# Fitting a nanobody to a DUF86 protein

The target, a bacterial DUF86 domain-containing protein: MSIRHDRDLLEDIISSIEKIESYCEELNYSEFLNDSKTQDAIIRNKEIIGEAVSRVSIELKDNHPEIPWNNIKGTRNRLIHDYSGVNLDILWNIVKDDLPDLYLKITKIK

The starting nanobody (VHH): QVQLVESGGGLVQAEGSLRLSCLVSGDFDGSIFMGWYRQAPGKQREFVARISGIGRTSYADSVRGRFTISKDNSKKTLYLQMGSLQPEDTAVYYCRLRGRGPYWGQGTQVTVSS

Predicted starting complex, target first:
Amino acid sequence: MSIRHDRDLLEDIISSIEKIESYCEELNYSEFLNDSKTQDAIIRNKEIIGEAVSRVSIELKDNHPEIPWNNIKGTRNRLIHDYSGVNLDILWNIVKDDLPDLYLKITKIK
Amino acid sequence: QVQLVESGGGLVQAEGSLRLSCLVSGDFDGSIFMGWYRQAPGKQREFVARISGIGRTSYADSVRGRFTISKDNSKKTLYLQMGSLQPEDTAVYYCRLRGRGPYWGQGTQVTVSS
Repeated sequence: MSIRHDRDLLEDIISSIEKIESYCEELNYSEFLNDSKTQDAIIRNKEIIGEAVSRVSIELKDNHPEIPWNNIKGTRNRLIHDYSGVNLDILWNIVKDDLPDLYLKITKIK
Repeated sequence: QVQLVESGGGLVQAEGSLRLSCLVSGDFDGSIFMGWYRQAPGKQREFVARISGIGRTSYADSVRGRFTISKDNSKKTLYLQMGSLQPEDTAVYYCRLRGRGPYWGQGTQVTVSS
């Protein structure tokens, strides 16, 4: 378990958040609901974030309790395992509230 | 509350240079992207350049190689160094922060004479 490995995972998280933000540039909620291509791109990057979070060392997570590690993983699991479809209200709130907050916290670890 | 104040615009001859500044009051570090947009008369506002919180940059094709975006965290200032300016670069330039919310500056006029 090396600090360089955790650093690569954090960079993956940062990069995926930046991609999601760029996909949602100038997009309001109504436009989001009608843009299945953008929805799919966001979901993919959310999955990448969740996978990276699952691989972050226990040591790093214990040193940063301000980051909601379990909530990030739990949301990924709901989106992956919901065969009836994605709850778009939840996805939008993740994009508009959770991800900017996570970004701020992750970028301070460096 | 976050406020953005642009400066550094003006009149310059073609092939000249300008440096735009955007002073940020408030949470400078809370943005995912900081960037510049421009709007020429009769056209829609268009993306020019952006820089992420970790320093990754992106440019519109029309300005790549001529413009450089940078930031100074200690001065809470975003910069756009504009070189090899052409009349087509004439526009109002806006600074913008994205992340927790979109914030826009008031704009600064850049006019490039031929």

The site is mostly helical. One stretch of the target presents Ile14, Ser15, Ser22 and an acidic row of Glu18, Glu21, Glu25 and Glu26, while another runs from Pro100 to Lys108. The nanobody meets them with its three binding loops, CDR1 to CDR3, and with framework residue Tyr37.

All structures and outcomes here are computed, and none has been measured. Residues are numbered sequentially along each chain, without an antibody numbering scheme. Every edit is made in the binder, and each variant is built on and compared with the baseline, the best design up to that point.

## CDR1 and the helical face

Where does the p.Ile32Tyr variant land relative to the baseline? Far below it, by prediction. The binder's Ile32 nestles among target Glu18, Glu21, Pro100 and Tyr103, and with tyrosine there the complex cannot be modelled reliably. The larger ring probably does not fit a space bordered by both stretches of the target.

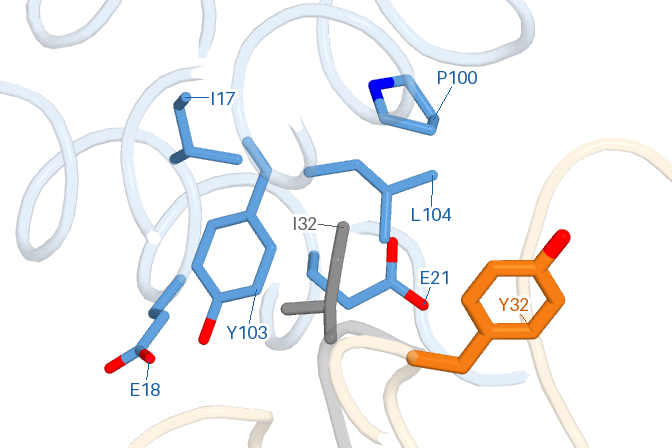
The p.Ile32Tyr edit near target Glu18, Glu21, Pro100 and Tyr103, with the old side chain gray, the new one orange and target residues blue. Throughout, dashed lines are the polar contacts of just the one model drawn; a bond that most other predictions lack is treated as absent in the text.

Is the p.Asp29Pro variant a weaker or stronger partner for the target? Stronger, the prediction says, and it becomes the baseline. Both residues only graze target Leu104, and the binder's Arg50 loses its salt bridge to target Glu25, so the contacts do not explain the gain. Proline may steady the loop in this setting.

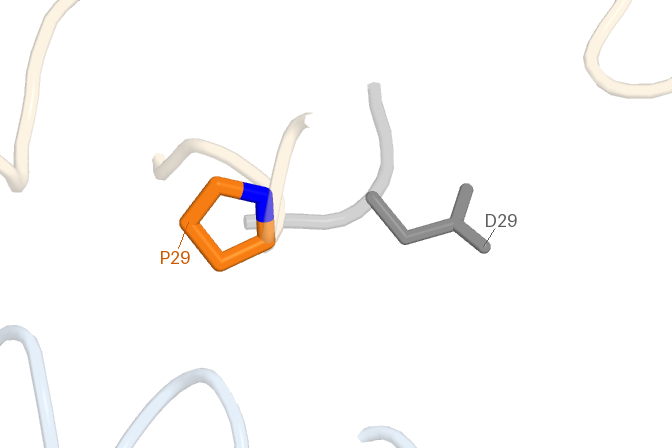
The p.Asp29Pro edit, with the old binder laid onto the new pose and no target residue close enough to draw.

Is it fair to claim that p.Ser31Phe makes a better binder? No, predicted binding is about equal, and Ser31 stays. Serine and phenylalanine both skim target Tyr103 and Leu104, so the ring appears to be tolerated without finding much to hold.

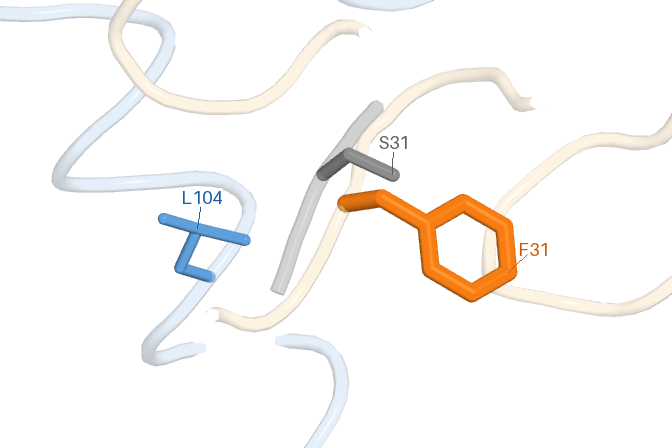
The p.Ser31Phe edit beside target Leu104.

## Tyr103 and the acidic row

Is the nanobody a worse binder after p.Gly53Asn + p.Arg98Asp? Yes, it is predicted to be far worse, with no dependable placement on the target. In the baseline, the backbone of Gly53 hydrogen-bonds to target Tyr103, and Arg98 forms salt bridges with target Glu21 and Glu25. Aspartate would bring a negative charge to those glutamates, a plausible cause, although the two edits cannot be separated.

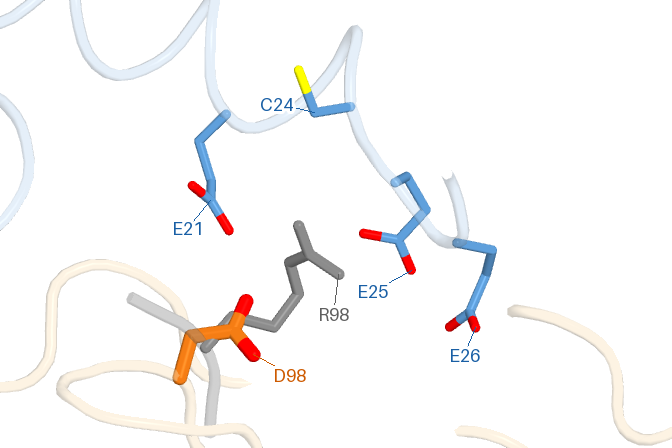
The p.Arg98Asp edit near target Glu21, Glu25 and Glu26, with the variant laid onto the earlier pose.

Where does p.Gly53Gln land on its own? Far below the baseline in predicted binding. Glutamine keeps the backbone hydrogen bond to target Tyr103 and adds side-chain packing against it, while the binder's Ile32 loses touch with target Glu18. These small shifts do not readily account for so large a drop.

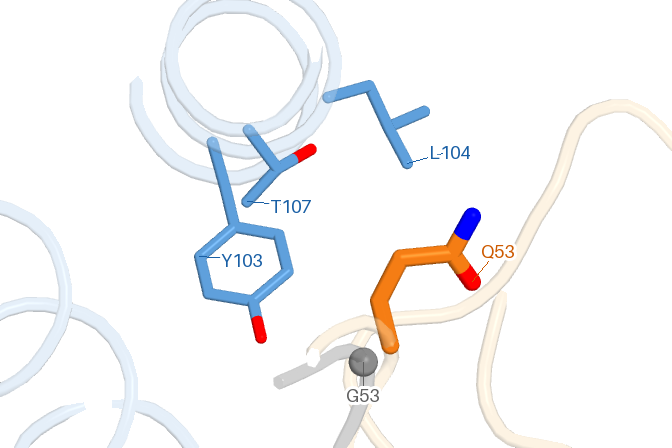
The p.Gly53Gln edit with target Tyr103, Leu104 and Thr107.

Does p.Pro29Met + p.Arg96His give a weaker or stronger partner? A much weaker one, as modelled. Methionine, like proline, only brushes target Leu104. Arg96 forms salt bridges with target Glu25 and Glu26, whereas the shorter, mostly uncharged histidine makes no lasting contact. The binder's Arg50 regains its bridge to Glu25, but that does not rescue the variant. Losing the arginine at 96 is the likelier cause, though it is not tested alone.

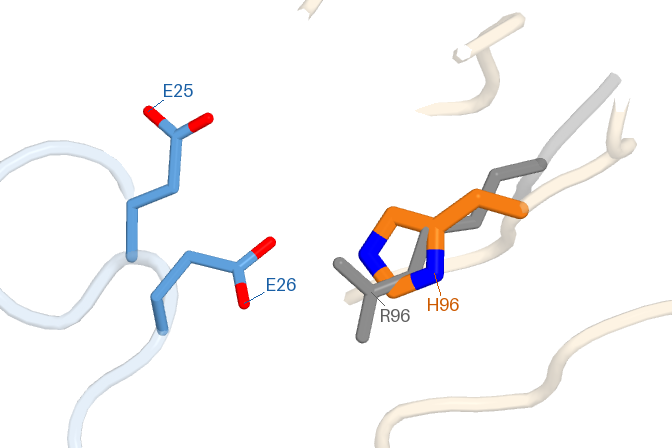
The p.Arg96His edit near target Glu25 and Glu26.

Does the claim that p.Phe33Tyr improves binding hold up? It does not: predicted binding is far worse, and the pose becomes uncertain. The binder's Phe33 lies against target Glu18, Glu21 and Ser22. Tyrosine adds only a hydroxyl, which suggests that the ring sits too snugly to accept an extra polar atom.

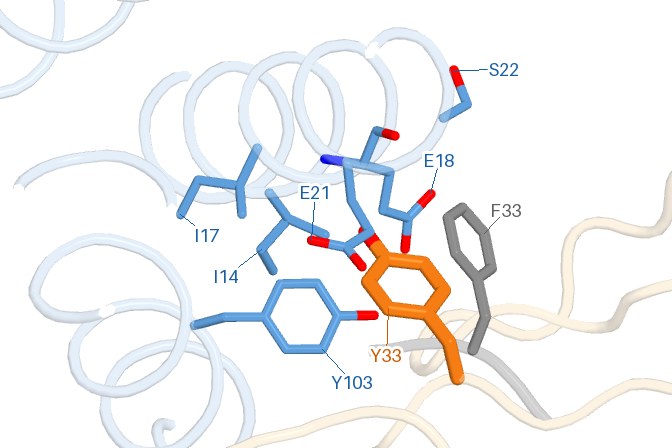
The p.Phe33Tyr edit near target Glu18, Glu21 and Ser22, with the variant laid onto the earlier pose.

Is binding worse after p.Ile54Val? No, it is predicted to be better, and Val54 joins Pro29 in the baseline. Isoleucine rests on target Ile14 and Glu18. Valine keeps Ile14, trades Glu18 for Thr107 and gains a backbone hydrogen bond to Tyr103. Being one carbon smaller, it may let CDR2 settle closer while still offering a hydrophobic surface.

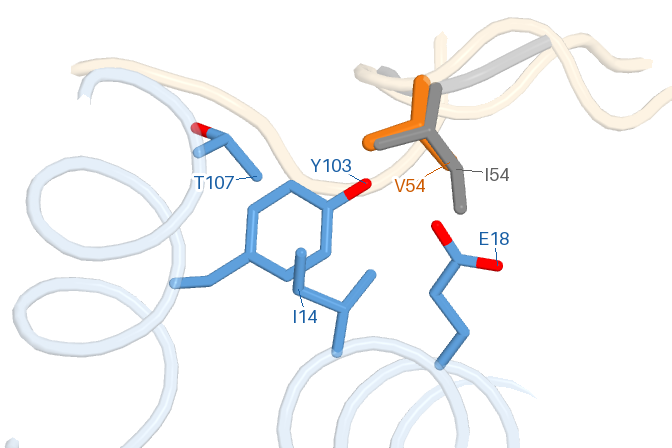
The p.Ile54Val edit among target Ile14, Glu18, Tyr103 and Thr107.

With Val54 next door, where does p.Gly53Gln land? Below the baseline in the prediction, though by a smaller margin than before. Glutamine again preserves the backbone hydrogen bond and leans on target Tyr103. The contacts give no clear reason for the loss, and Gly53 stays.

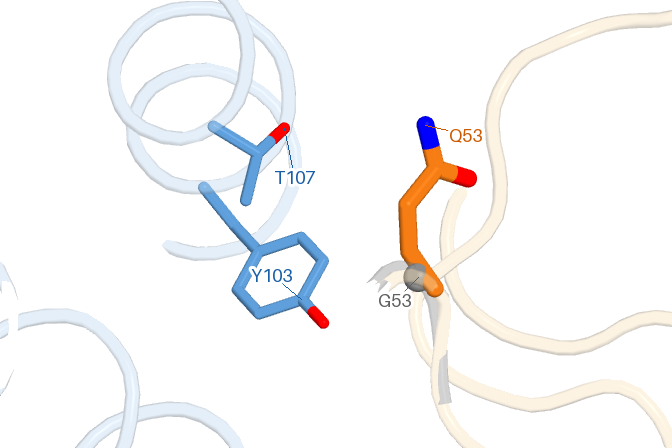
The p.Gly53Gln edit beside target Tyr103 and Thr107.

## Across the three loops

Is p.Pro29Asp + p.Gly53Gln + p.Gly99Ala + p.Pro102Thr a weaker or stronger partner? Stronger, according to the prediction, and all four edits enter the baseline. The restored Asp29 now forms a salt bridge with target Lys108, which proline cannot do. Gln53 lies against target Tyr103 without the backbone hydrogen bond. Ala99 lightly meets target Pro100 and Leu104, where glycine grazed Glu21, Lys96 and Pro100, and position 102 has no persistent contact before or after.

Unedited binder residues shift too. Arg100 reaches target Leu104, and Arg96 engages target Glu25 while releasing Glu26. Ile32 loses target Glu18, and Val54 loses target Thr107. No single edit can take the credit, but a glutamine that is unfavorable alone can evidently belong to a favorable combination.

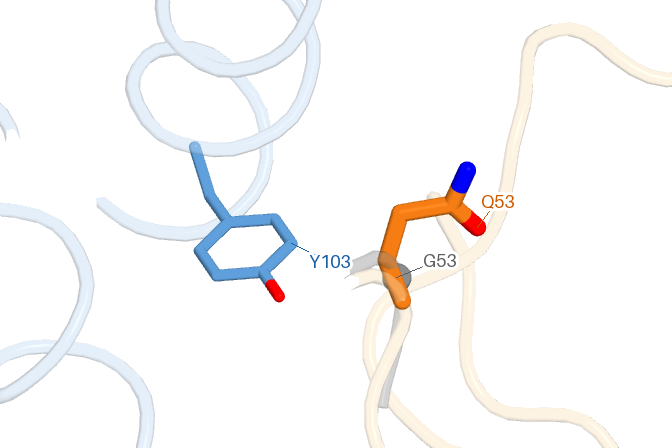
The p.Gly53Gln edit against target Tyr103.

Can one claim that p.Gln53Ile is a further improvement? No, it is predicted to bind worse. Isoleucine keeps the contact with target Tyr103 and adds Thr107, so more contact is not enough. Its branching close to the backbone may suit this loop less well than glutamine's flexible chain.

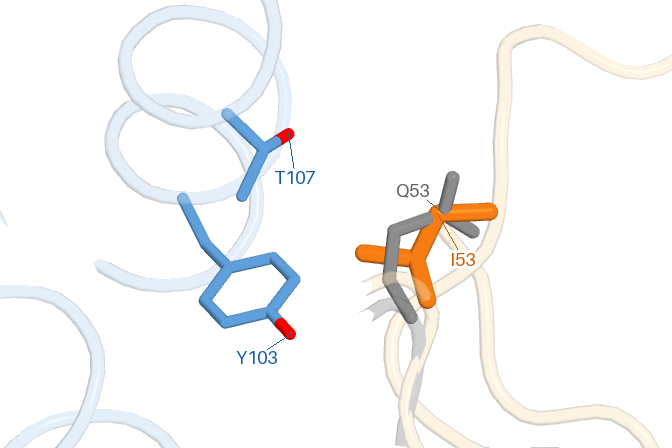
The p.Gln53Ile edit with target Tyr103 and Thr107.

Is the nanobody worse off after p.Ile32Asp + p.Phe33Leu + p.Arg50Lys + p.Ser52Asn? Yes, far worse in predicted binding, and no trustworthy pose emerges. The edits disturb the packing of Ile32 and Phe33, the salt bridge from Arg50 to target Glu25, and the hydrogen bond from Ser52 to target Glu18. Aspartate beside target Glu21 looks especially unsuitable, but the blame cannot be divided.

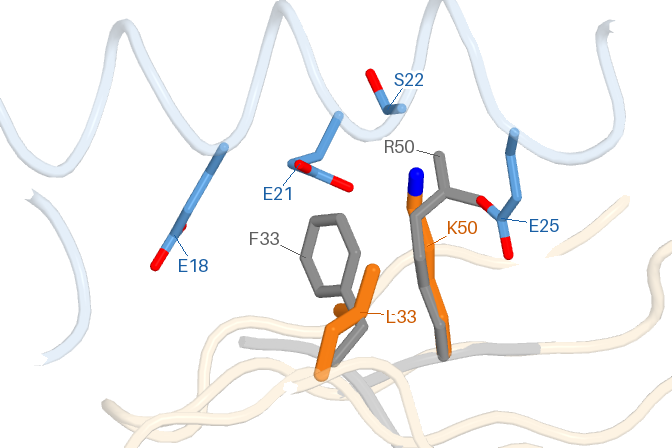
The p.Phe33Leu + p.Arg50Lys edits near target Glu18, Glu21, Ser22 and Glu25, with the variant laid onto the earlier pose.

Where does p.Gly30Pro + p.Phe33Gly + p.Val54Thr + p.Arg96Asp land? Far below the baseline, with a prediction too uncertain to show contacts. Gly30 only grazes target Leu104, but the other edits remove the ring lying on the acidic helix, make the partner of target Ile14 more polar, and reverse the charge facing target Glu25. Any of the four could contribute.

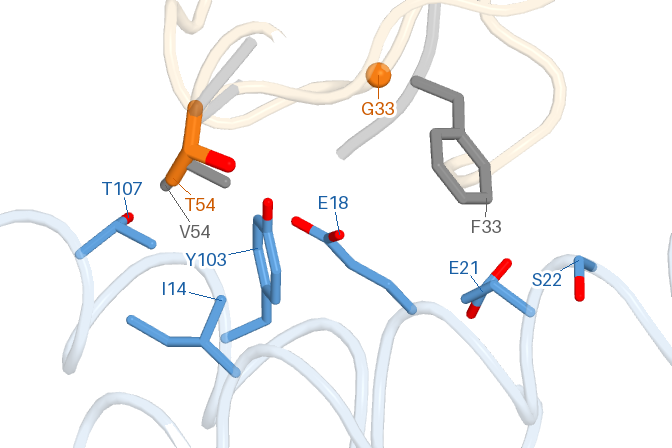
The p.Phe33Gly + p.Val54Thr edits near target Ile14, Glu18, Glu21 and Ser22, with the variant laid onto the earlier pose.

Does p.Ser31Phe + p.Arg98Leu make a weaker or stronger partner? Stronger, as computed, and both edits are carried forward. Phe31 skims target Tyr103 and Leu104 just as serine does. Leu98 gives up arginine's salt bridge to target Glu21 but still rests against that residue, and the binder's Arg100 gains contact with target Asp101. A glutamate's carbon stem can support a nonpolar neighbor, so position 98 may not need a charge. The earlier neutral result for p.Ser31Phe points toward leucine as the cause, but it comes from a different baseline.

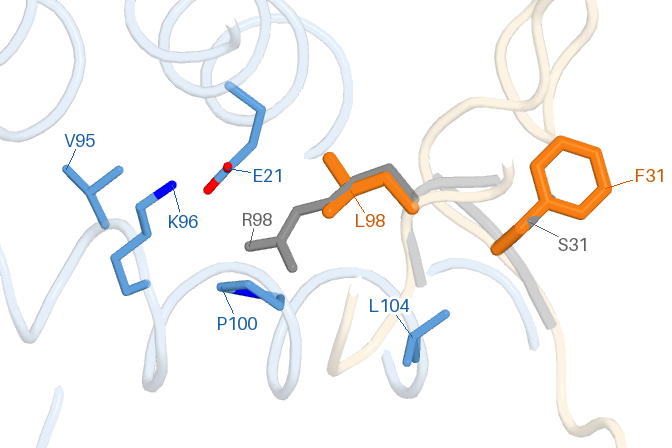
The p.Ser31Phe + p.Arg98Leu edits with target Glu21, Pro100 and Leu104.

## CDR1 and the partners of Glu18

Would a claim of better binding stand for p.Ile32Thr? No, the modelled binding is far worse. Threonine still meets target Glu21 and Tyr103 but loses Pro100, and the binder's Gln53 slips off target Thr107, a contact it makes in this baseline. Together with the tyrosine result, this suggests a space that needs a medium-sized hydrophobic side chain.

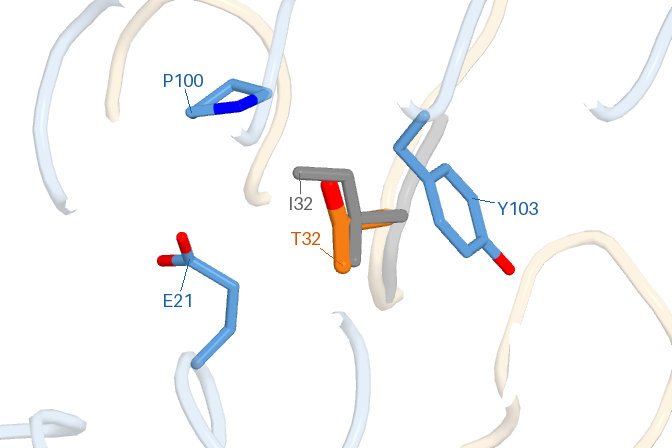
The p.Ile32Thr edit among target Glu21, Pro100 and Tyr103.

Does the nanobody bind worse after p.Gly30Ser? No, it is expected to bind about the same, and Gly30 remains. Serine keeps glycine's glancing contact with target Leu104 and adds an equally faint one with Lys108. This edge of the interface seems to have room for a small side chain.

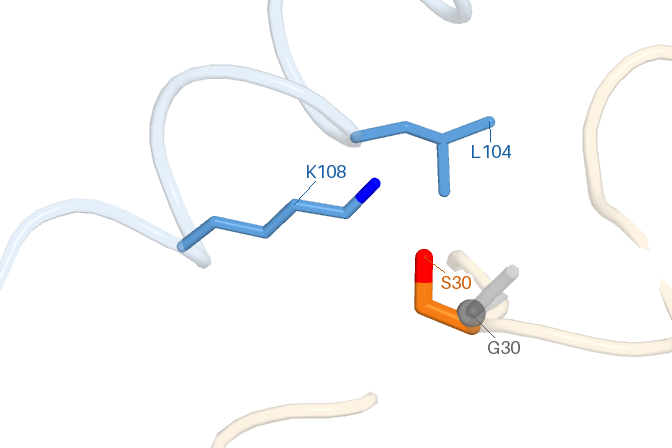
The p.Gly30Ser edit near target Leu104 and Lys108.

Where does p.Phe31Asp land? Far below the baseline in predicted binding. Aspartate brushes target Tyr103 and Leu104 as phenylalanine does. The binder's Gln53 gains a hydrogen bond to target Thr107, but Ile32 loses target Glu21. Since serine and phenylalanine are both tolerated, the trouble is probably the negative charge, which may unsettle CDR1 near an acidic surface.

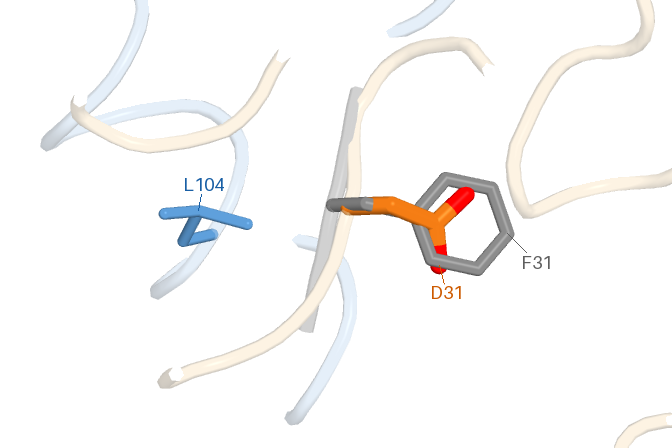
The p.Phe31Asp edit beside target Leu104.

Is p.Asp29Glu + p.Arg56Asp a weaker or stronger partner? Weaker, by prediction. Glu29 keeps the charge of aspartate but does not hold the salt bridge to target Lys108. Asp56 replaces a salt bridge to target Glu18 with a like charge close by, and the binder's Gln53 loses target Thr107. Both edits remove a charge pair, so either could be responsible.

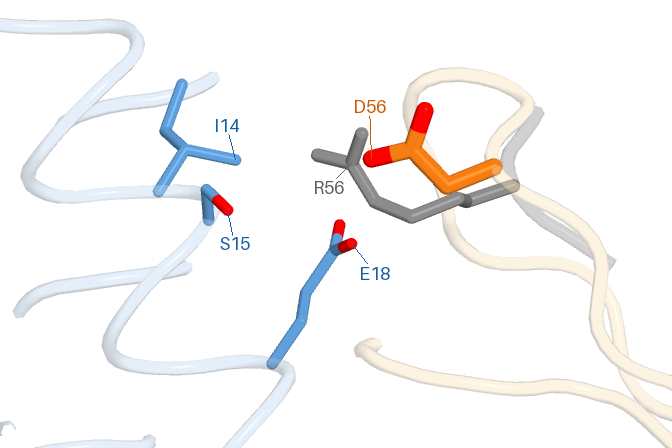
The p.Arg56Asp edit near target Ile14, Ser15 and Glu18.

Should one accept the claim that p.Asp29Gly + p.Ser52Gly + p.Arg56Lys + p.Ala99Thr binds better? No, it is predicted to bind worse. Gly29 cannot form the bridge to target Lys108. Gly52 loses serine's hydrogen bond to target Glu18, and Lys56, though still positive, only grazes that glutamate. Thr99 keeps alanine's light contacts with target Pro100 and Leu104, while the binder's Val54 leaves target Ile14. The loosened hold on Glu18 is a plausible cause, but it is not isolated.

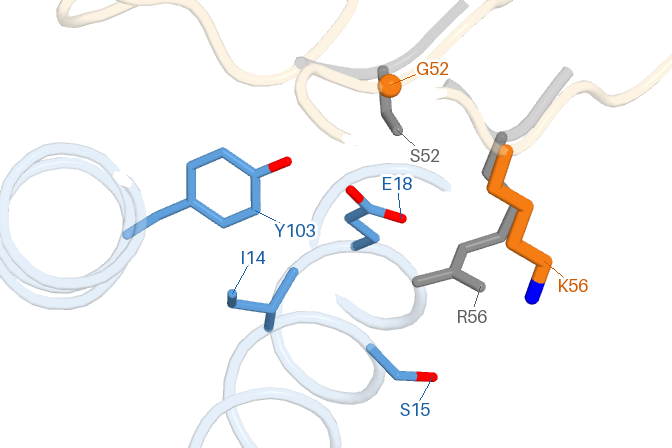
The p.Ser52Gly + p.Arg56Lys edits near target Ile14, Ser15, Glu18 and Tyr103.

## The whole interface

The best design is the baseline formed by p.Ser31Phe + p.Arg98Leu: QVQLVESGGGLVQAEGSLRLSCLVSGDFDGFIFMGWYRQAPGKQREFVARISQVGRTSYADSVRGRFTISKDNSKKTLYLQMGSLQPEDTAVYYCRLLARGTYWGQGTQVTVSS

It differs from the start by p.Ser31Phe + p.Gly53Gln + p.Ile54Val + p.Arg98Leu + p.Gly99Ala + p.Pro102Thr, with position 29 back at aspartate. It is predicted to bind far better than the starting nanobody, and its interface is modelled with confidence.

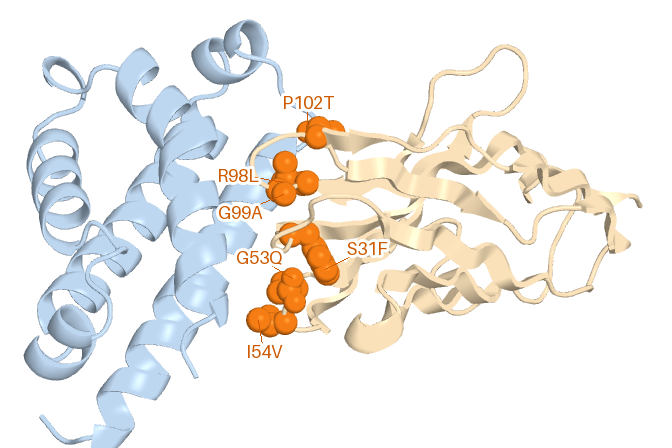
The final complex, with the target pale blue, the binder pale orange and the side chains that differ from the start as orange spheres.

The predictions favor a closely fitted hydrophobic center. Binder position 32 wants isoleucine against target Glu21, Pro100 and Tyr103, and position 33 wants phenylalanine against target Glu18, Glu21 and Ser22. Beside them, the small Val54 covers target Ile14, and Leu98 rests on target Glu21. Gln53 fits against target Tyr103 and Thr107, but it is favored only in combination with other edits.

Around that center, the favored designs match the target's charges, although the evidence here comes from combined edits. The binder's Arg50 and Arg96 pair with target Glu25, helped by a hydrogen bond from Tyr37. Arg56 and Ser52 hold target Glu18, Arg100 pairs with target Asp101, and Asp29 meets target Lys108.

The predictions argue against bulkier or more polar residues at binder positions 32 and 33, and against negative charge at 31 or facing the glutamate row at 56, 96 and 98. They also favor judging each edit in its current surroundings, since an added contact can accompany a loss and a lost salt bridge can accompany a gain.